Biochemist: The target is a bacterial helix-turn-helix protein: MKKGGEPDIRERFGAAVRDRRESLHLTQEEFADRAGIHRTYLSDIERGTRNPSLINIERVATALDLKPSELFKRIEQG

The starting antibody Fv, numbered sequentially along each chain, is: VH: QVQLVESGGGSVQPGRSLRLSCEASGFSITWYRMHWVRQPPGKGLEWVSSISSSGSVTAYADSVKGRFTISRDNARNSLYLQMNSLRLEDTAFYYCAKEKLGSSDSIMALDYWGQGTLVTVSS VL: QSVLTQPPSASGTPGQRVTISCSGSSSNFGSGYVYWYQQLPGTAPKLLIYRNDERPSGVPDRFSGSRSGTSASLAISGLRSEDEADYYCAADENPNSPTGVFGTGTKVTVL

This is the structural model for those sequences.
Amino acid sequence: MKKGGEPDIRERFGAAVRDRRESLHLTQEEFADRAGIHRTYLSDIERGTRNPSLINIERVATALDLKPSELFKRIEQG
Amino acid sequence: QVQLVESGGGSVQPGRSLRLSCEASGFSITWYRMHWVRQPPGKGLEWVSSISSSGSVTAYADSVKGRFTISRDNARNSLYLQMNSLRLEDTAFYYCAKEKLGSSDSIMALDYWGQGTLVTVSS
Amino acid sequence: QSVLTQPPSASGTPGQRVTISCSGSSSNFGSGYVYWYQQLPGTAPKLLIYRNDERPSGVPDRFSGSRSGTSASLAISGLRSEDEADYYCAADENPNSPTGVFGTGTKVTVL
């Protein structure tokens, strides 16, 4: 689903998640611990290979000190 | 299709400044960590600097800390390197490189590179 | 800054298998990955091997990577004249500073 060099939504979500995690200076292990989600699941999210459930989207956002709307604003601007 | 084009290289004396630009086409840099890598003529590759997709996190090699500043303008699809207090050892080809999405727990998956721009520092 | 150590050169005749080692430390190779780059004469580097052993699209399967502990290896099977190039490994420098490092480079010569 590439269009004009834009990654698909899973890839854009993963990029936004990774960018925010790094800005908070969190390792993937620390982030997984905050989110209550297995590290490999979060690694897959950041890689753009996982289509996360709505519940897990909220857990991810909360672990990053964000509302889900704030994450989605980032991926919609791109 | 995907293209990165560096510019702004040239010859300068030690202590002077140069600003390098990298213009991207065929993709938006918005989603990608971007990098500068240099190579002195006839020598090996040296990682110089990186900047996160939003610009909020930057990193530098020890050899350039305090002298070089990486920046990006996602709206203009451009990456920059401000190089101050240049030294003889900064003489190199400077490459702009794009980090592959989904590289997850590493920064060194650089899947597209520009052709490089030469910076020569000589007295 | 740390350095990933590679032999300065390697050579083979067409059809032979050439291997290139890359030695790092536990900080470089801990939970991170090793990448390999090919640089043909007069050109920019090209990503050859991703995440220790994966090939990007367009890289022939005669290029393979492996990793064990603090060592990594690039193998070129069926050596061809167009494989004559400089090869670099790369990794993160350490988990405390998200900085990158390249290996010292290996010139492959096809005899």

Structural biologist: All structures and effects on binding here are computed rather than measured.

Biochemist: True or false: heavy S54R with heavy S106W would cost some binding.

Structural biologist: True; predicted binding falls sharply. In the parent sequence, heavy S54 in CDR-H2 hydrogen-bonds to target D19, while heavy S106 in CDR-H3 grazes target R18. The mutant cannot be placed reliably, so its contacts are unknown and neither replacement takes the blame alone.

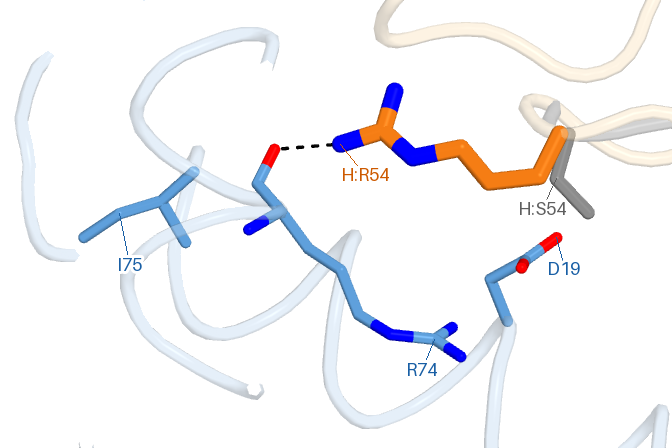
Heavy S54R is shown near target D19, R74 and I75, with the old side chain gray, the new orange and the target blue. Only one of the repeated predictions is pictured each time, with dashes for its possible hydrogen bonds; the discussion ignores those that don't recur across predictions.

Biochemist: Should I prioritize heavy T30N, S54K and S106D together?

Structural biologist: No, expected binding drops steeply. Besides changing heavy S54 and S106 again, this removes heavy T30, which rests against target G78 from CDR-H1. Lysine might seem a natural partner for target D19, but no dependable complex emerges.

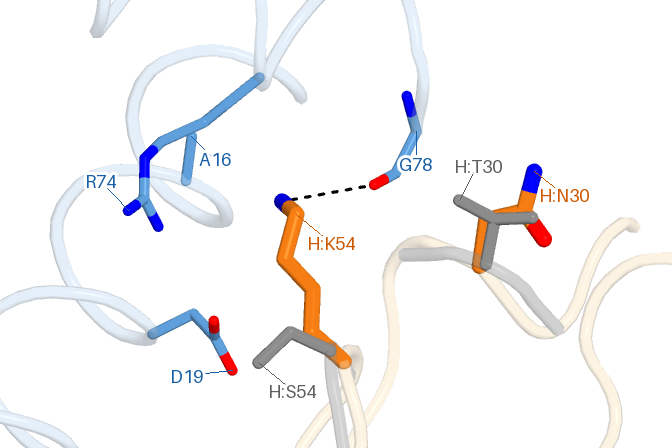
Heavy S54K and T30N appear with target A16, D19, R74 and G78.

Biochemist: Sort heavy Y32T plus S52R: stronger binder, weaker binder or no change?

Structural biologist: Much weaker, as modelled. Heavy Y32 only brushes target P7, and heavy S52 only brushes target D19. Such slight contacts don't explain the loss, and the mutant's position is uncertain.

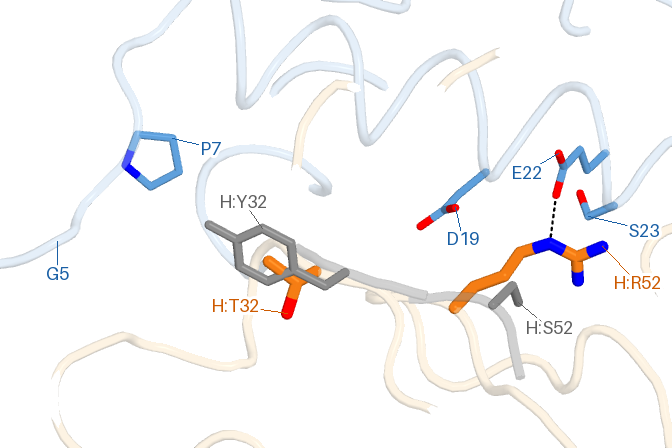
Heavy S52R and Y32T appear with target P7, D19 and E22.

Biochemist: Does the mutant with heavy G26T, S53N and S104V lose affinity?

Structural biologist: No, predicted affinity is about the same. Heavy T26 stays peripheral, near target G5. Heavy N53 sits more closely against target D19 than serine does. Heavy V104 trades a backbone hydrogen bond to target R18 for packing against target R18, E46 and R47. Gains and losses may cancel, and the parent sequence stays.

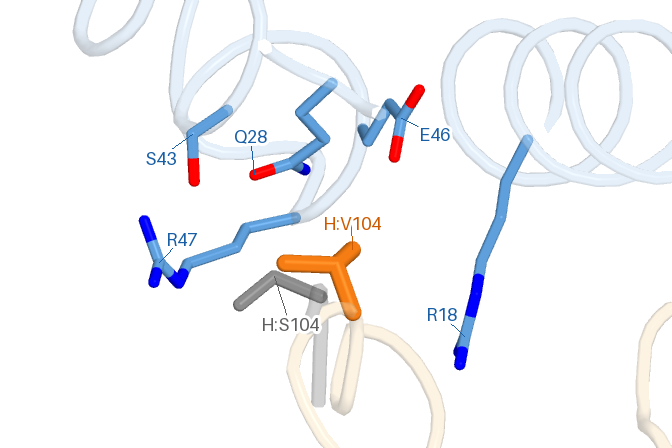
Heavy S104V is shown among target R18, E46 and R47.

Biochemist: Up, down or flat: binding after heavy S53M?

Structural biologist: Up, in the prediction. Where serine hardly reaches target D19, methionine lies against target A15, A16 and D19, with a backbone hydrogen bond to D19. Its long, nonpolar side chain probably suits the helix surface left open by those small alanines. Heavy S104 also gains packing against target E46. This becomes the parent sequence.

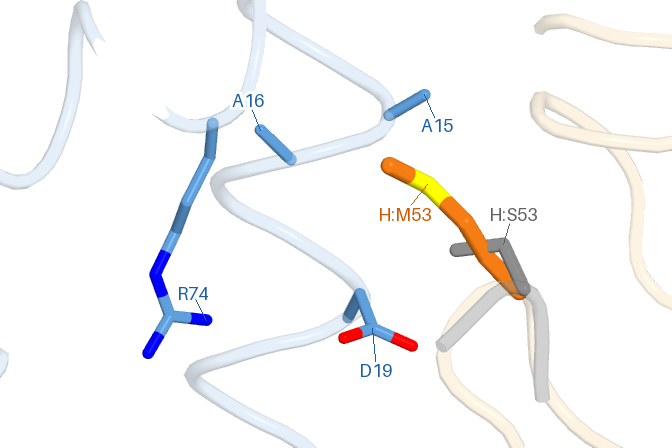
Heavy S53M is shown beside target A15, A16 and D19.

Biochemist: True or false: heavy L101P with light N96S and P98R would cost binding.

Structural biologist: False; computed binding improves. Light R98 in CDR-L3 forms a salt bridge with target E22, where proline has no lasting contact, though it also approaches the positive target R18. Heavy P101 gives up leucine's packing against target P7 and E11, and light S96 loses a faint contact with target T27. Heavy S104 now hydrogen-bonds to target E46 instead of packing there, while heavy S103 loses its backbone bond to target R18. The salt bridge may outweigh the losses, but its effect isn't isolated. All three replacements carry forward.

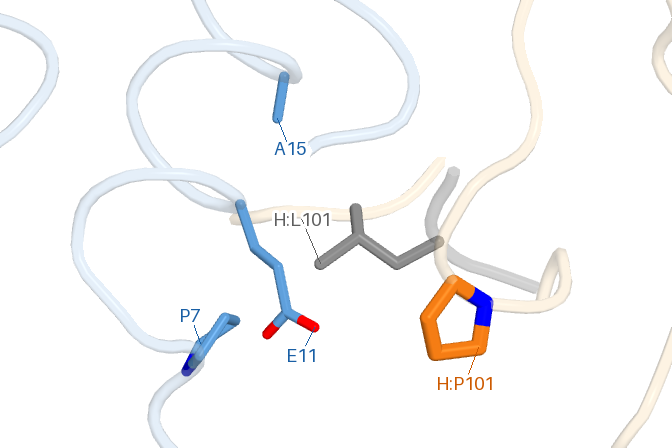
Heavy L101P appears with target P7, E11 and A15.

Biochemist: Should I prioritize heavy S103G with light S96N and R98Y?

Structural biologist: No, predicted binding falls a long way. Light Y98 packs against target E22 in place of the salt bridge, light N96 grazes target T27 again, and heavy position 103 remains marginal. Elsewhere, heavy S104 loses its backbone bond to target R18 and packing against R47, and heavy D105 loses a salt bridge to target R39. Glycine may loosen CDR-H3, though the replacements can't be separated here.

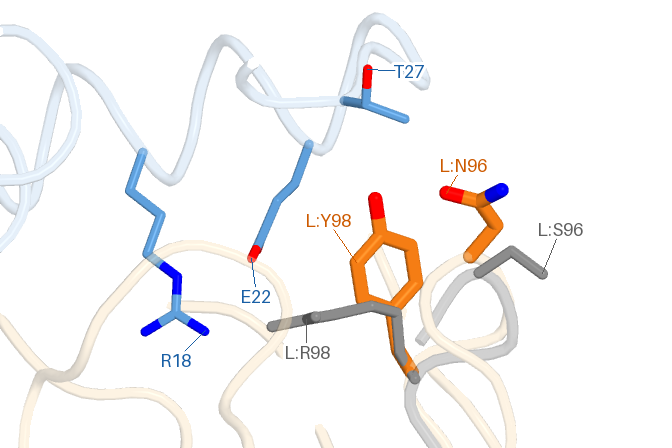
Light R98Y and S96N appear with target R18, E22 and T27.

Biochemist: Which bin for heavy M53A plus S104E: stronger, weaker or unchanged?

Structural biologist: Far weaker, by prediction. Heavy A53 keeps its contacts with target D19 but cannot reach A15 and A16. Heavy E104 loses serine's hydrogen bonds to target R18, Q28 and E46, perhaps because its charge suits E46 poorly. Heavy D105 switches its salt bridge from target R39 to R21. Either replacement could be responsible.

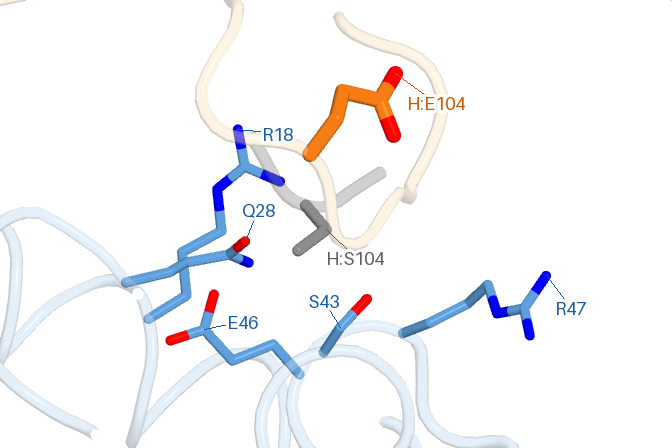
Heavy S104E is shown among target R18, Q28, E46 and R47.

Biochemist: Does the heavy S54N mutant lose affinity?

Structural biologist: Yes, the predicted loss is large. Heavy S54 hydrogen-bonds to target D19 through both backbone and side chain, and with asparagine no reliable arrangement emerges. This lone replacement suggests a close fit for a small hydroxyl group, consistent with the earlier arginine and lysine mutants.

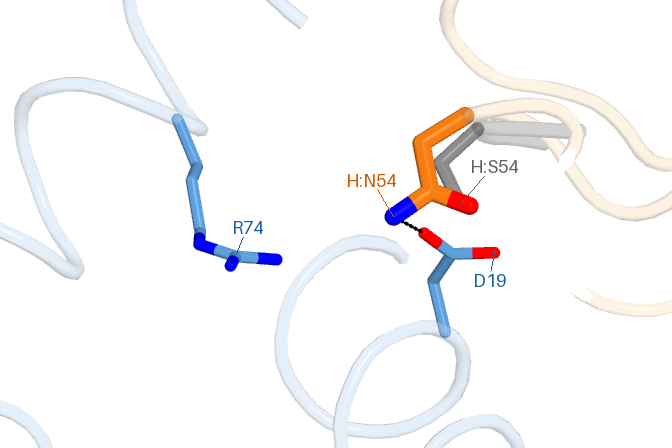
Heavy S54N is shown beside target D19 and R74.

Biochemist: Up, down or flat after heavy M53R, S56F and D105K?

Structural biologist: Modelled binding is far down. In the parent sequence, heavy M53 covers the target's alanine patch, heavy S56 skims target D19 and S23, and heavy D105 pairs with target R39. Charging the first and reversing the last could both hurt, but the mutant's structure is too uncertain to tell.

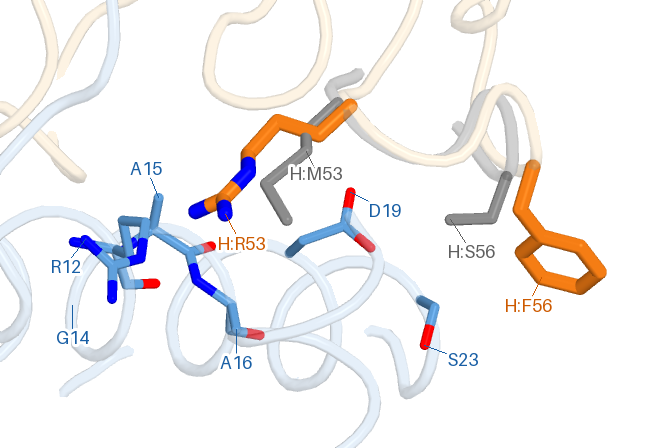
Heavy M53R and S56F, overlaid on the parent's pose, appear with target A15, A16, D19 and S23.

Biochemist: True or false: heavy P101I with light R98Y would cost binding.

Structural biologist: False; it is expected to gain binding. Heavy I101 restores the packing against target P7 and E11 that proline lacks. Light Y98 lies against target E22, giving up the salt bridge but also removing a positive charge near target R18. Heavy S104 returns from hydrogen bonding to packing at target E46. Tyrosine is evidently tolerated in this setting, so its earlier poor showing may reflect its companions. Both replacements enter the parent sequence.

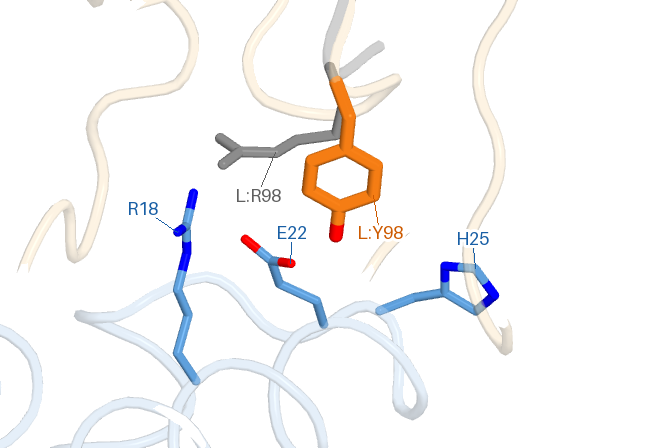
Light R98Y is shown near target R18, E22 and H25.

Biochemist: Should I prioritize heavy W31F, R33K and S106W?

Structural biologist: No, computed binding drops heavily. Heavy F31 keeps tryptophan's contacts with target P7, R12 and I75 but misses G78, while heavy K33 preserves the salt bridge to target E22. Heavy W106 exchanges a backbone bond to target R18 for packing against target R47, which light R51 loses. The smaller ring or the bulkier loop residue could be at fault.

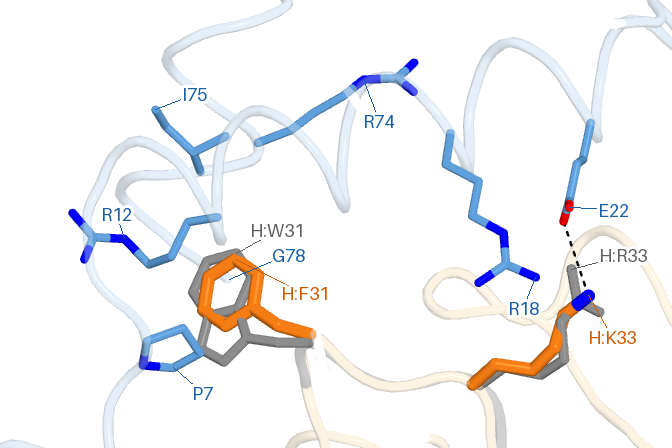
Heavy W31F and R33K appear with target P7, R12, E22, I75 and G78.

Biochemist: Sort heavy S56Q, E99L and G102I together: stronger, weaker or unchanged?

Structural biologist: Much weaker, as predicted. Heavy Q56 gains a hydrogen bond to target S23, but heavy L99 loses the salt bridge to target R18. Heavy I102 lacks even glycine's faint contacts with target E46 and R47, and heavy I101 comes off target P7 and E11. The lost charge pair and a disturbed CDR-H3 are plausible causes.

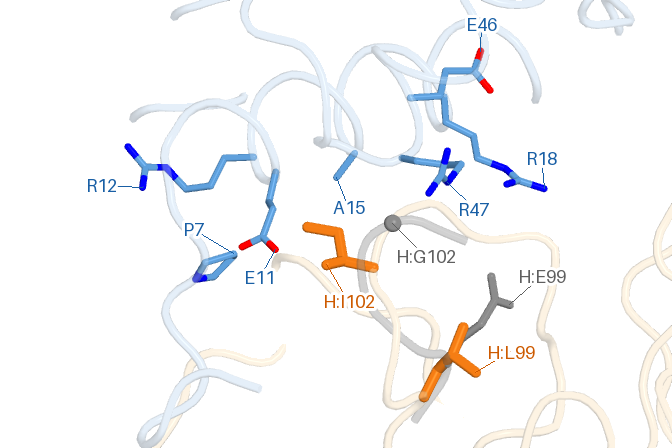
Heavy G102I and E99L appear with target P7, E11, R18 and R47.

Biochemist: Does the heavy Y32N, G102A and D105T mutant lose affinity?

Structural biologist: Yes, a great deal in the model. Heavy N32 loses a slight contact with target P7, yet heavy A102 gains packing against target E11 and R47, heavy T105 still meets target Q28, and heavy S104 adds a backbone-to-backbone bond with target E46. The contacts don't account for this result.

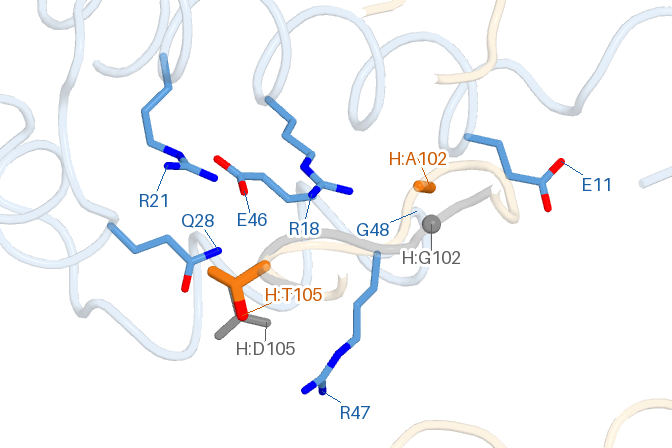
Heavy D105T and G102A appear with target E11, Q28, E46 and R47.

Biochemist: Up, down or flat after heavy W31Y, M53R and G102D?

Structural biologist: Predicted binding is sharply down, with no trustworthy placement. The replacements alter the broad packing of heavy W31, put a charge by target A15 and A16, and add an acid near target E46. Any of these might contribute.

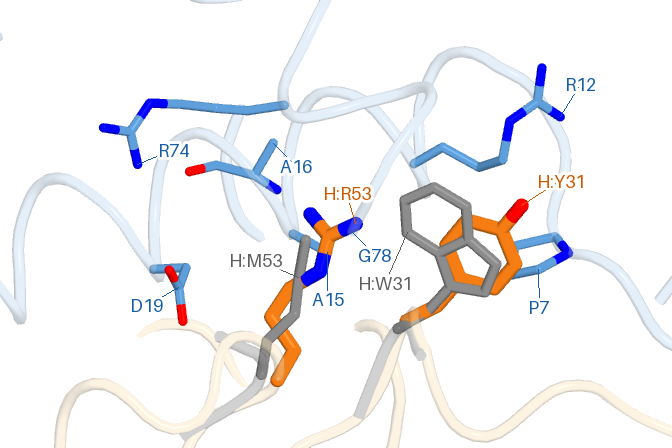
Heavy W31Y and M53R appear with target P7, R12, A15, A16 and D19.

Biochemist: True or false: heavy R33Y and I101R with light Y98H would cost binding.

Structural biologist: True, expected binding falls. Heavy Y33 replaces the salt bridge to target E22 with a hydrogen bond and packing. Heavy R101 keeps isoleucine's contacts, adding a salt bridge to target E11 and a bond to the backbone of target G5. Light H98 still meets target E22, but heavy M53 loses its backbone bond to target D19. The new contacts apparently don't repay the losses.

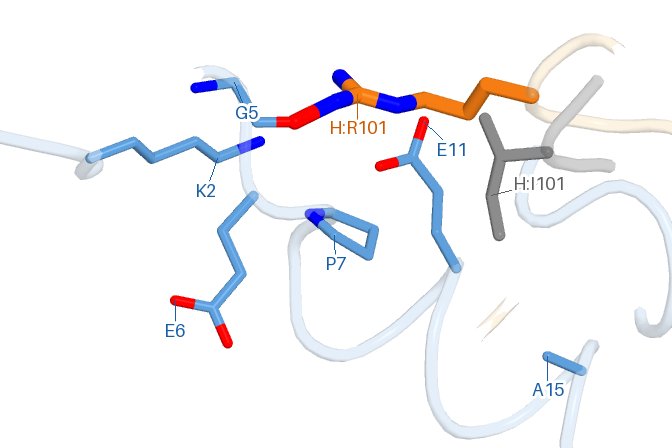
Heavy I101R is shown near target G5, P7 and E11.

Biochemist: Which design is best overall?

Structural biologist: The one with heavy S53M and L101I and light N96S and P98Y, confidently modelled and predicted to bind far better than the start: VH: QVQLVESGGGSVQPGRSLRLSCEASGFSITWYRMHWVRQPPGKGLEWVSSISMSGSVTAYADSVKGRFTISRDNARNSLYLQMNSLRLEDTAFYYCAKEKIGSSDSIMALDYWGQGTLVTVSS VL: QSVLTQPPSASGTPGQRVTISCSGSSSNFGSGYVYWYQQLPGTAPKLLIYRNDERPSGVPDRFSGSRSGTSASLAISGLRSEDEADYYCAADENPSSYTGVFGTGTKVTVL

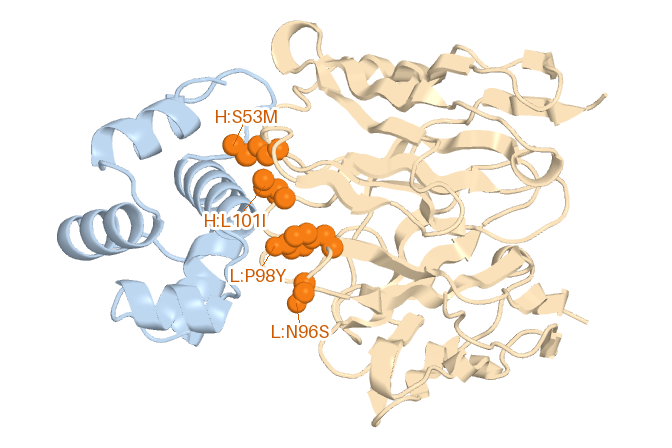
The final complex shows the target pale blue and the binder pale orange, with side chains that differ from the start as orange spheres.

Biochemist: What does this target want from a binder?

Structural biologist: The predictions favor nonpolar packing at three heavy positions: tryptophan at 31 against target P7, R12, I75 and G78, methionine at 53 over target A15 and A16, and isoleucine at 101 against target P7 and E11. They favor a small serine at heavy 54 for target D19, an acid at heavy 99 for target R18, and heavy R33 with light Y98 around target E22. Heavy S104 and S106 add backbone bonds to target R18.

They disfavor larger residues at heavy 54, and mutants that shorten or charge heavy 53, put an acid at heavy 104, or replace heavy G102 or S106 all fare badly. Only heavy S53M and S54N are single replacements, so the other preferences are less certain.